Biochemist: Our target is a putative pterin-4-alpha-carbinolamine dehydratase from unclassified Cyanobacteriota, possibly just one domain of it. The binder is a 63-residue miniprotein. These are the two chains we start from.
Target: MGLLWGVGQFLIGVPSALAEGLEPLSADQVAEQMESLSGWRRDGQQIFCTYRFEDFVASVDFVNQLVAPAEAAAHHPDLAIAYNQVTVRLTTHDAGGLTAQDFALARTVEPIAAALAVVPTCLTD
Starting binder: PPYPPWDDDVDYNVVIEGLDMDDDEERRAFEQLVRNFRDWFGDDVEIRYDPDNDVRYIRRRRR
How does this design sit, and how far can we trust the picture?

Structural biologist: Everything here is computed: a structure prediction model supplies the poses and the interface score that settles each outcome, and no assay is involved. In the model, binder residues Asn13, Val15 and Glu17 pair through their backbones with the target strand around Leu79, Ile81 and Tyr83. The binder's first helix lies over target helices, with Leu33 against Val60 and Val63, and Phe37, Trp40 and Phe41 around Val67 and Glu71. Arg60, on a later binder strand, forms a salt bridge with the target's Glu71.

Biochemist: Start in the loop before the first strand. True or false: compared with the starting design, Tyr12Gln/Asn13Ala changes binding to the target very little.

Structural biologist: False; predicted binding deteriorates, so the starting design stands. Tyr12 rests on the target's His76 and Pro77, while Gln12 keeps only His76. Ala13 retains the backbone hydrogen bond with Leu79, which doesn't need the asparagine side chain. A likely reason is that polar glutamine covers this surface less well than tyrosine's ring.

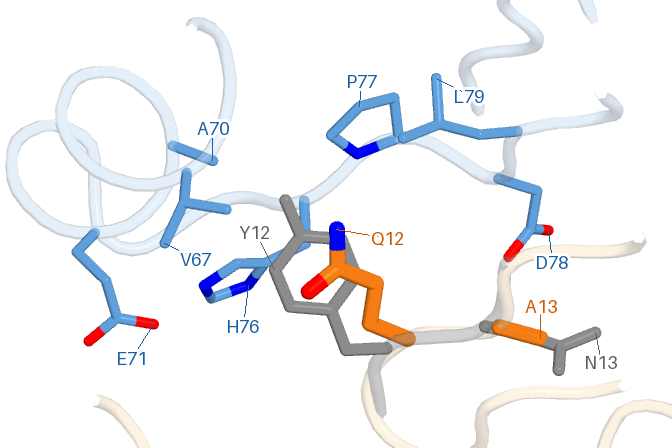
Tyr12Gln/Asn13Ala near target residues Val67, His76, Pro77 and Leu79, with the old side chains gray, the new ones orange and the target's residues blue. These views use one predicted model apiece and draw its polar contacts as dashes; a bond that most other predictions lack is treated as absent in the text.

Biochemist: Same loop, different chemistry. Pro4Ser/Tyr12Met: keep or toss, binding-wise?

Structural biologist: Keep; binding is predicted to improve, and both replacements carry forward. Met12 still touches the target's His76 but now also reaches Leu66 and Val67, giving up Pro77. Nearby, Val14 gains Ile81, while Trp6 loses His93. Position 4 has no steady target contact before or after. Methionine's nonpolar side chain probably suits the greasy Leu66 and Val67, though the two replacements aren't tested apart.

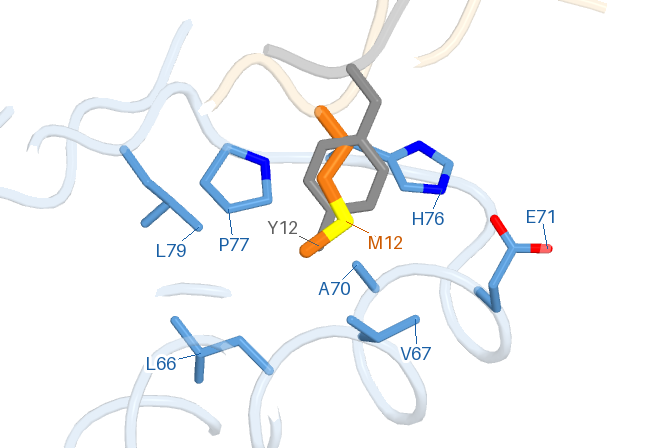
Tyr12Met near target residues Leu66, Val67, His76 and Pro77.

Biochemist: Next, three positions: the loop at 7, the first strand at 16 and the later strand at 60. Would Asp7His/Ile16Val/Arg60His be a step backward for this binder?

Structural biologist: Yes, the model expects binding to worsen, and none of the three is kept. Arg60 holds a salt bridge with the target's Glu71 and a hydrogen bond to His76; His60 has no steady contact. Val16 still meets Phe56 but loses Ile81, and residue 7 touches nothing steadily in either version. Asn13 does gain a hydrogen bond to Asp78. Losing arginine's positive charge beside Glu71 is the likeliest cost, but the mutant doesn't isolate it.

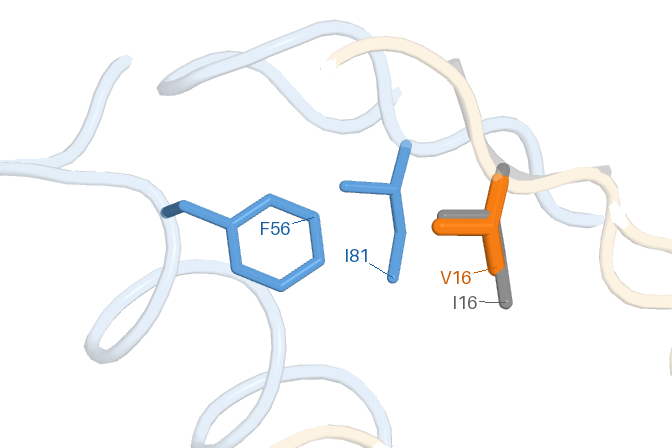
Ile16Val near target residues Phe56 and Ile81.

Biochemist: Now two larger or more polar aromatics, one in the loop after the strand and one on the helix. Does Leu19Trp/Phe41Tyr compromise recognition of the target?

Structural biologist: No, recognition is predicted to improve, and both replacements join the best design so far. Trp19 stays on the target's Phe56, where Leu19 was. Tyr41 keeps Phe41's packing on Val67 and Glu71 and adds a hydrogen bond to Glu71. Around them, Ala29 and Phe30 now touch Phe56, and Glu26 hydrogen-bonds to Tyr83. The gain may come from more aromatic surface at Phe56, from the added polar contact at Glu71, or from both.

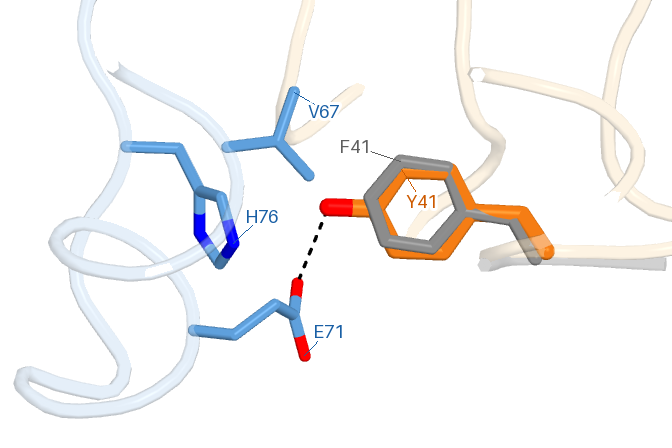
Phe41Tyr near target residues Val67, Glu71 and His76.

Biochemist: Two helix positions and one near the binder's end: is binding lost with Leu33Gln/Tyr41Arg/Arg62Ile?

Structural biologist: Yes, binding is predicted to decline by a large margin, so the mutant is dropped. In the best design so far, Leu33 packs on the target's Val60 and Val63, Tyr41 serves Val67 and Glu71, and Arg62 forms a salt bridge with Asp94. For the mutant, the model can't settle on a trustworthy placement, so there are no new contacts to read. Polar Gln33 facing two valines is one plausible problem, but the blame can't be divided among the three.

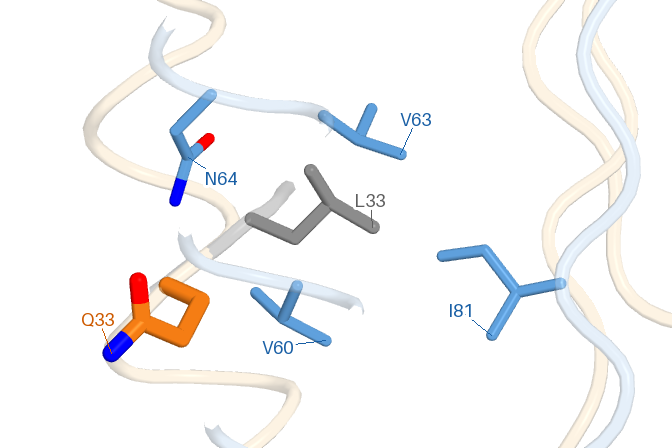
Leu33Gln, with the mutant laid onto the earlier design's pose, near target residues Val60, Val63, Asn64 and Ile81.

Biochemist: Is the Val15Ala/Tyr41Glu/Arg62Gln variant an improvement over the best design so far for binding the target?

Structural biologist: No, it's a predicted step backward, and nothing carries over. On the strand, Ala15 preserves both backbone hydrogen bonds, with Leu79 and Ile81, and the packing on Ala80. On the helix, Glu41 loses Val67 and puts a negative charge close to the target's Glu71. Gln62 has only a marginal contact with Asp94 in place of Arg62's salt bridge. Repulsion between the two glutamates is a reasonable suspect.

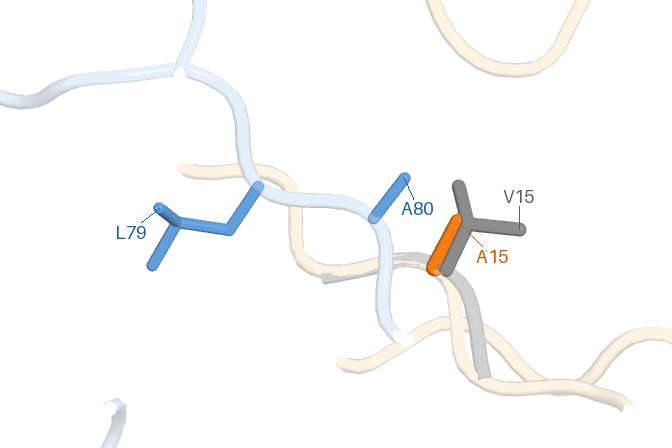
Val15Ala near target residues Leu79 and Ala80.

Biochemist: Staying on the helix, true or false: compared with the best design so far, Glu26Met/Trp40Lys changes binding to the target very little.

Structural biologist: False; the prediction is that binding deteriorates, and we keep what we had. Met26 packs on the target's Phe56 and Tyr83 but loses Glu26's hydrogen bond to Tyr83. Lys40 still touches Val67 and Glu71 but lets go of Ala68. Phe30 also loses Phe56, and Leu33 loses Val63. Lysine's charge could suit Glu71, yet it probably doesn't replace tryptophan's broad aromatic surface.

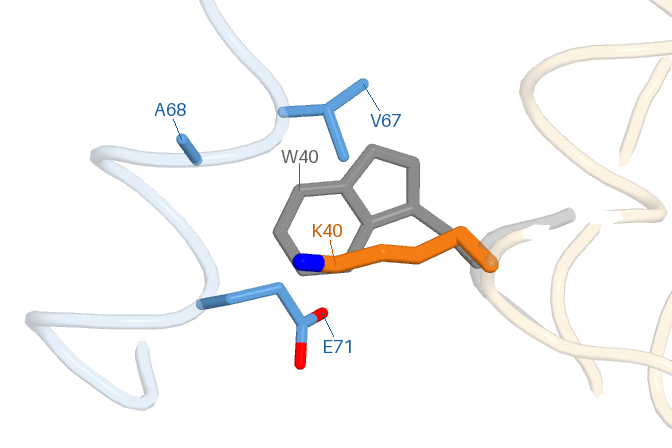
Trp40Lys near target residues Val67, Ala68 and Glu71.

Biochemist: Ile16Ala/Ala29Met/Trp40Leu, one on the strand and two on the helix: keep or toss, binding-wise?

Structural biologist: Toss; predicted binding worsens sharply. Before the change, Ile16 packs on the target's Phe56 and Ile81, Ala29 fits against Phe56, Val57 and Val60, and Trp40 covers Val67, Ala68 and Glu71. Afterward the model offers no reliable pose to compare. The changes in size are a likely cause, with less bulk at 16 and 40 and more at 29, but which one matters most stays open.

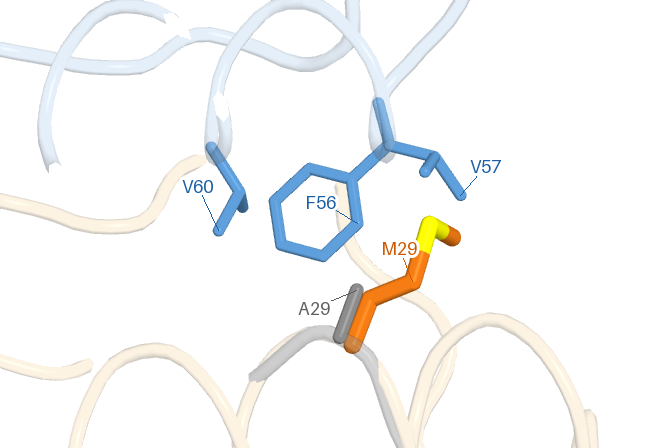
Ala29Met, with the mutant laid onto the earlier design's pose, near target residues Phe56, Val57 and Val60.

Biochemist: Would Val14Ile/Val15Ile/Trp19Leu be a step backward for this binder?

Structural biologist: Yes, binding is expected to worsen, so all three are left out. Oddly, the replaced positions list the same partners as before: Ile14 on the target's Val63, Leu79 and Ile81, Ile15 on Ala80 with its backbone pairing intact, and Leu19 on Phe56. The losses are next door, where Glu25 leaves Val57, Glu26 loses its hydrogen bond to Tyr83, and Phe30 leaves Phe56. Leucine's lack of an aromatic ring at Phe56 may contribute.

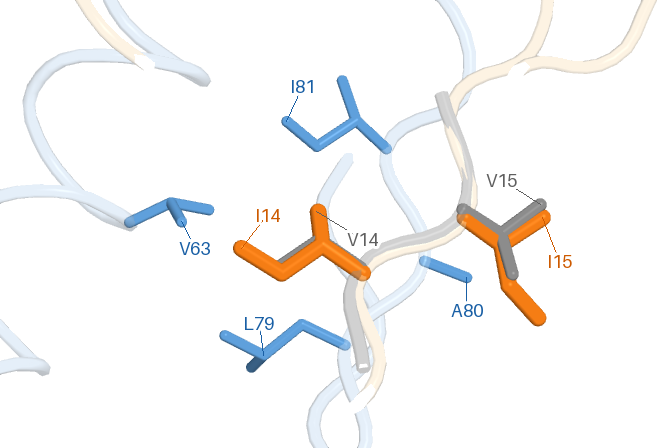
Val14Ile/Val15Ile near target residues Val63, Leu79, Ala80 and Ile81.

Biochemist: Three positions around Phe56 again. Does Ile16Met/Trp19Val/Glu26Tyr compromise recognition of the target?

Structural biologist: Yes, by prediction recognition is compromised, and the best design so far is unchanged. Met16 holds the target's Ile81 but loses Phe56. Val19 and Tyr26 both still touch Phe56, though Tyr26 lacks the hydrogen bond to Tyr83. Contacts from Val15 to Ala80, Glu17 to Ala82 and Phe30 to Phe56 vanish too. Trading Trp19 for small, nonaromatic valine probably thins the cover over Phe56.

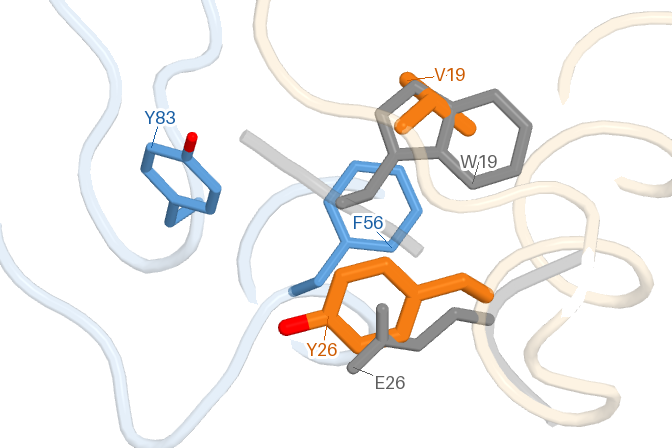
Trp19Val/Glu26Tyr near target residues Phe56 and Tyr83.

Biochemist: Now the early loop and the start of the helix: is binding lost with Trp6Tyr/Glu26Gln?

Structural biologist: No, it's predicted to be preserved, at about the same level, so neither replacement is adopted. Trp6 has no steady target contact in the best design so far, and Tyr6 only grazes the target's His93. Gln26 keeps the packing on Phe56 but loses the hydrogen bond to Tyr83. That bond alone therefore seems to carry little weight in the prediction.

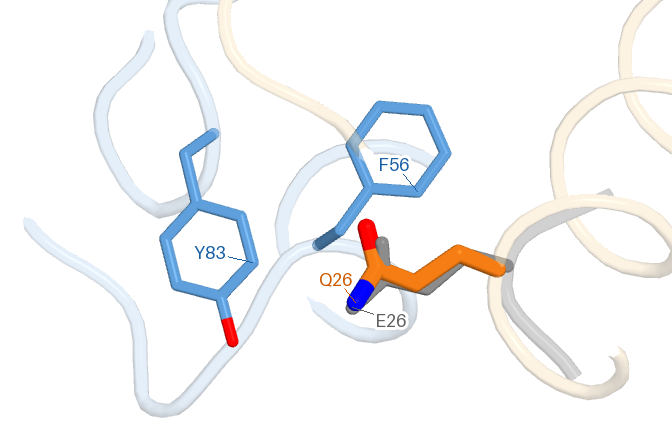
Glu26Gln near target residues Phe56 and Tyr83.

Biochemist: Is the Pro2Ile/Trp6Tyr variant an improvement over the best design so far for binding the target?

Structural biologist: No, it's predicted to be on par, and the design stays as it is. Both positions lie in the loop at the binder's start, and neither has a steady target contact with the old or the new side chain. With so little at stake at the interface, a flat result is unsurprising.

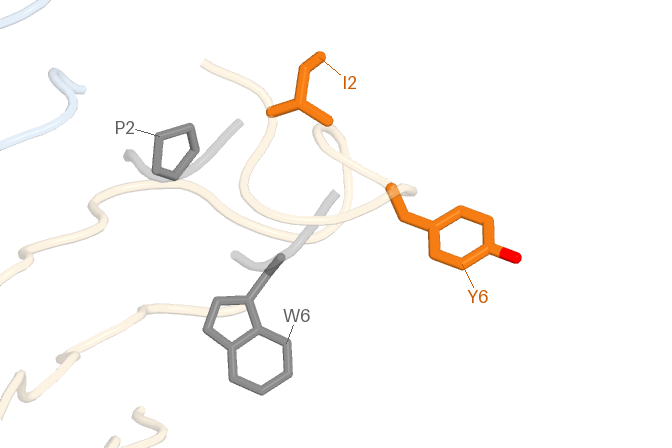
Trp6Tyr/Pro2Ile, with the old binder laid onto the new pose and no target residue close enough to be drawn.

Biochemist: True or false: compared with the best design so far, Ile16Val/Gln32Leu changes binding to the target very little.

Structural biologist: True, as far as the model can tell, and neither is carried forward. Val16 keeps both of the target residues Ile16 packs on, Phe56 and Ile81. On the helix, Leu32 gives up Gln32's hydrogen bond to Asn64 and is left with only a faint contact there. Met12 gains Pro77 while Phe37 loses Val67. Valine is still branched and nonpolar, which probably explains why it is tolerated here.

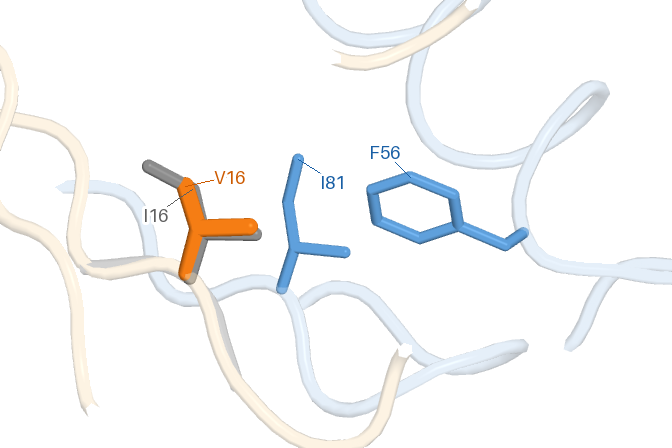
Ile16Val near target residues Phe56 and Ile81.

Biochemist: Two helix positions: Glu26Lys/Leu33Met, keep or toss, binding-wise?

Structural biologist: Toss; binding is predicted to worsen. Met33 actually adds the target's Asn64 and Ile81 to Val60 and Val63. Lys26 stays on Phe56 without the hydrogen bond to Tyr83. Elsewhere, Phe30 loses Phe56 and Arg62 loses its salt bridge with Asp94, while Asp11, Met12 and Phe37 each gain a contact. That mixed ledger doesn't clearly explain the result.

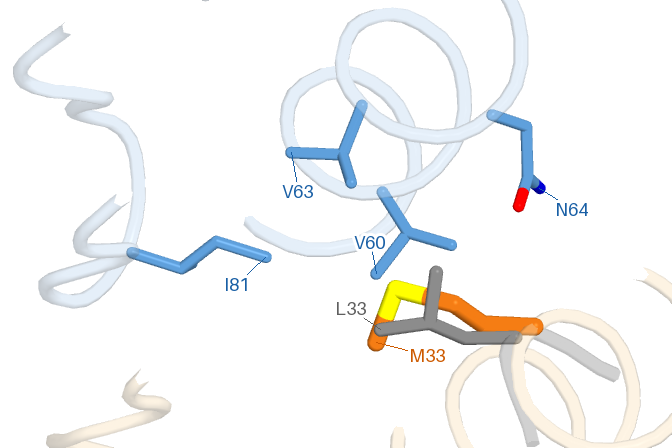
Leu33Met near target residues Val60, Val63, Asn64 and Ile81.

Biochemist: Would Asp11Glu/Asn13Ala/Leu33Ile be a step backward for this binder?

Structural biologist: No, more like standing still in the prediction, so the earlier residues remain. Asp11's backbone hydrogen bond to the target's His76 gives way to packing by Glu11 on the same residue. Ala13 again keeps its backbone bond with Leu79. Ile33 holds Val60 and Val63 and adds Asn64. Isoleucine is as nonpolar as leucine, which likely suits the two valines.

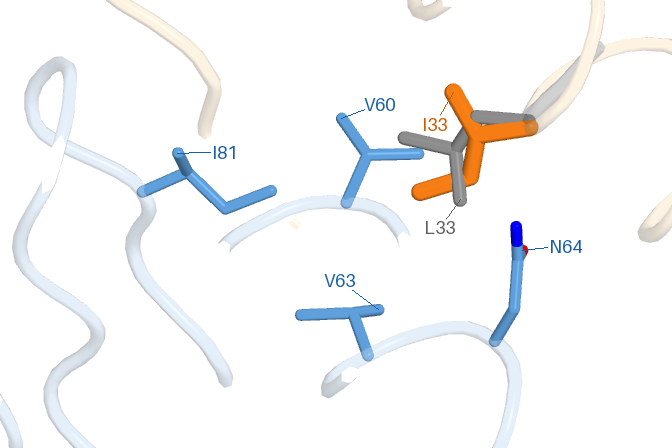
Leu33Ile near target residues Val60, Val63, Asn64 and Ile81.

Biochemist: One strand position, one helix position: does Glu17Ser/Glu26Leu compromise recognition of the target?

Structural biologist: Yes, recognition is predicted to suffer, and both are set aside. Ser17 keeps the backbone hydrogen bonds with the target's Ile81 and Tyr83 but no longer packs on Ala82, perhaps because serine is so much shorter. Leu26 stays on Phe56 and loses the bond to Tyr83. Ala29 also drops Val60.

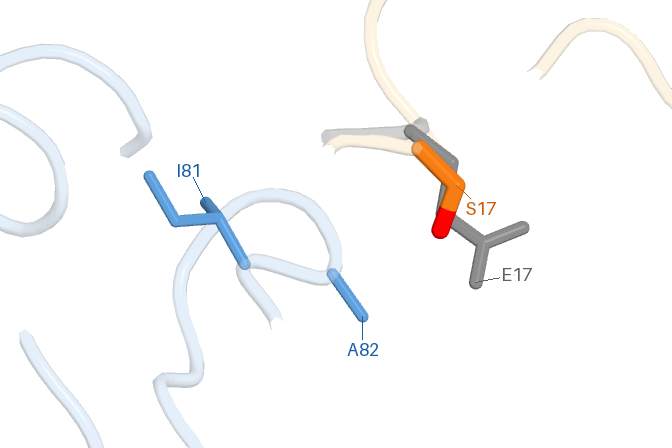
Glu17Ser near target residues Ile81 and Ala82.

Biochemist: Is binding lost with Val15Ala/Glu25Arg/Phe37Tyr?

Structural biologist: No, it's predicted to be gained, and all three replacements are carried forward. Ala15 keeps Val15's backbone bonds and its packing on the target's Ala80. Arg25 still packs on Val57 and adds a salt bridge with Asp55. Tyr37 has only light contact with Val63 and Val67, and Asp8 gains a hydrogen bond to His93. Leu33 loses Val63, and Arg62 loses its salt bridge with Asp94. Opposite charges at Arg25 and Asp55 offer the most natural explanation, though not an isolated one.

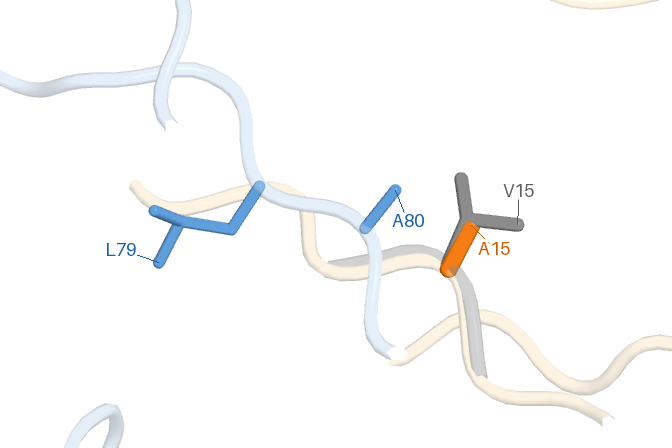
Val15Ala near target residues Leu79 and Ala80.

Biochemist: So where does that leave us?

Structural biologist: This last mutant is the overall best, predicted to be far better than the start. It carries Pro4Ser, Tyr12Met, Val15Ala, Leu19Trp, Glu25Arg, Phe37Tyr and Phe41Tyr.
Final binder: PPYSPWDDDVDMNVAIEGWDMDDDRERRAFEQLVRNYRDWYGDDVEIRYDPDNDVRYIRRRRR

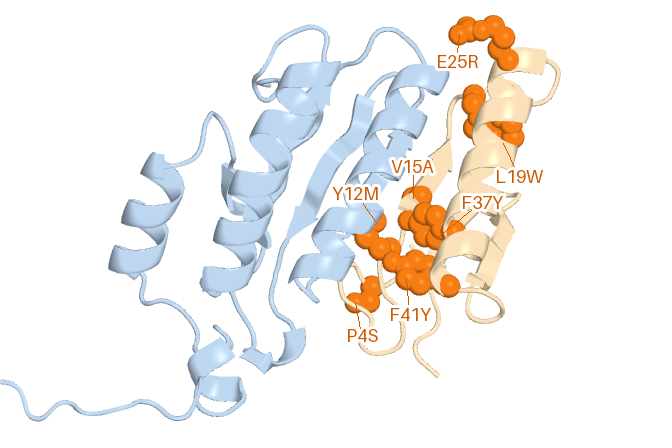
The whole final complex, with the target pale blue, the binder pale orange and the side chains that differ from the start shown as orange spheres.

Biochemist: What does this target want from a binder?

Structural biologist: The predictions favor a strand at 13 to 17 that pairs by backbone with the target's Leu79, Ile81 and Tyr83. Alanine is tolerated at 13 and fits at 15. Position 16 favors a branched nonpolar residue, isoleucine or valine; alanine and methionine appear only in losing combinations.

Next to the strand, a flexible nonpolar side chain at 12 suits Leu66 and Val67, while glutamine fares poorly. Around Phe56, tryptophan at 19 looks better than leucine or valine, and small Ala29 is best left alone. Position 26 accepts glutamate or glutamine, whereas methionine, tyrosine, lysine and leucine all sit in weaker mutants.

Along the helix, leucine or isoleucine at 33 matches Val60 and Val63, and glutamine there is a risk. Trp40 looks worth keeping, since both lysine and leucine accompany losses. Tyrosine at 41 serves Val67 and Glu71 together; a second acid facing Glu71 is best avoided.

For charge, the model favors arginine at 25 near Asp55 and at 60 near Glu71. Arg62 is less certain, because the final design does without its salt bridge. Most of these replacements were tested in company, so the single-position lessons remain provisional.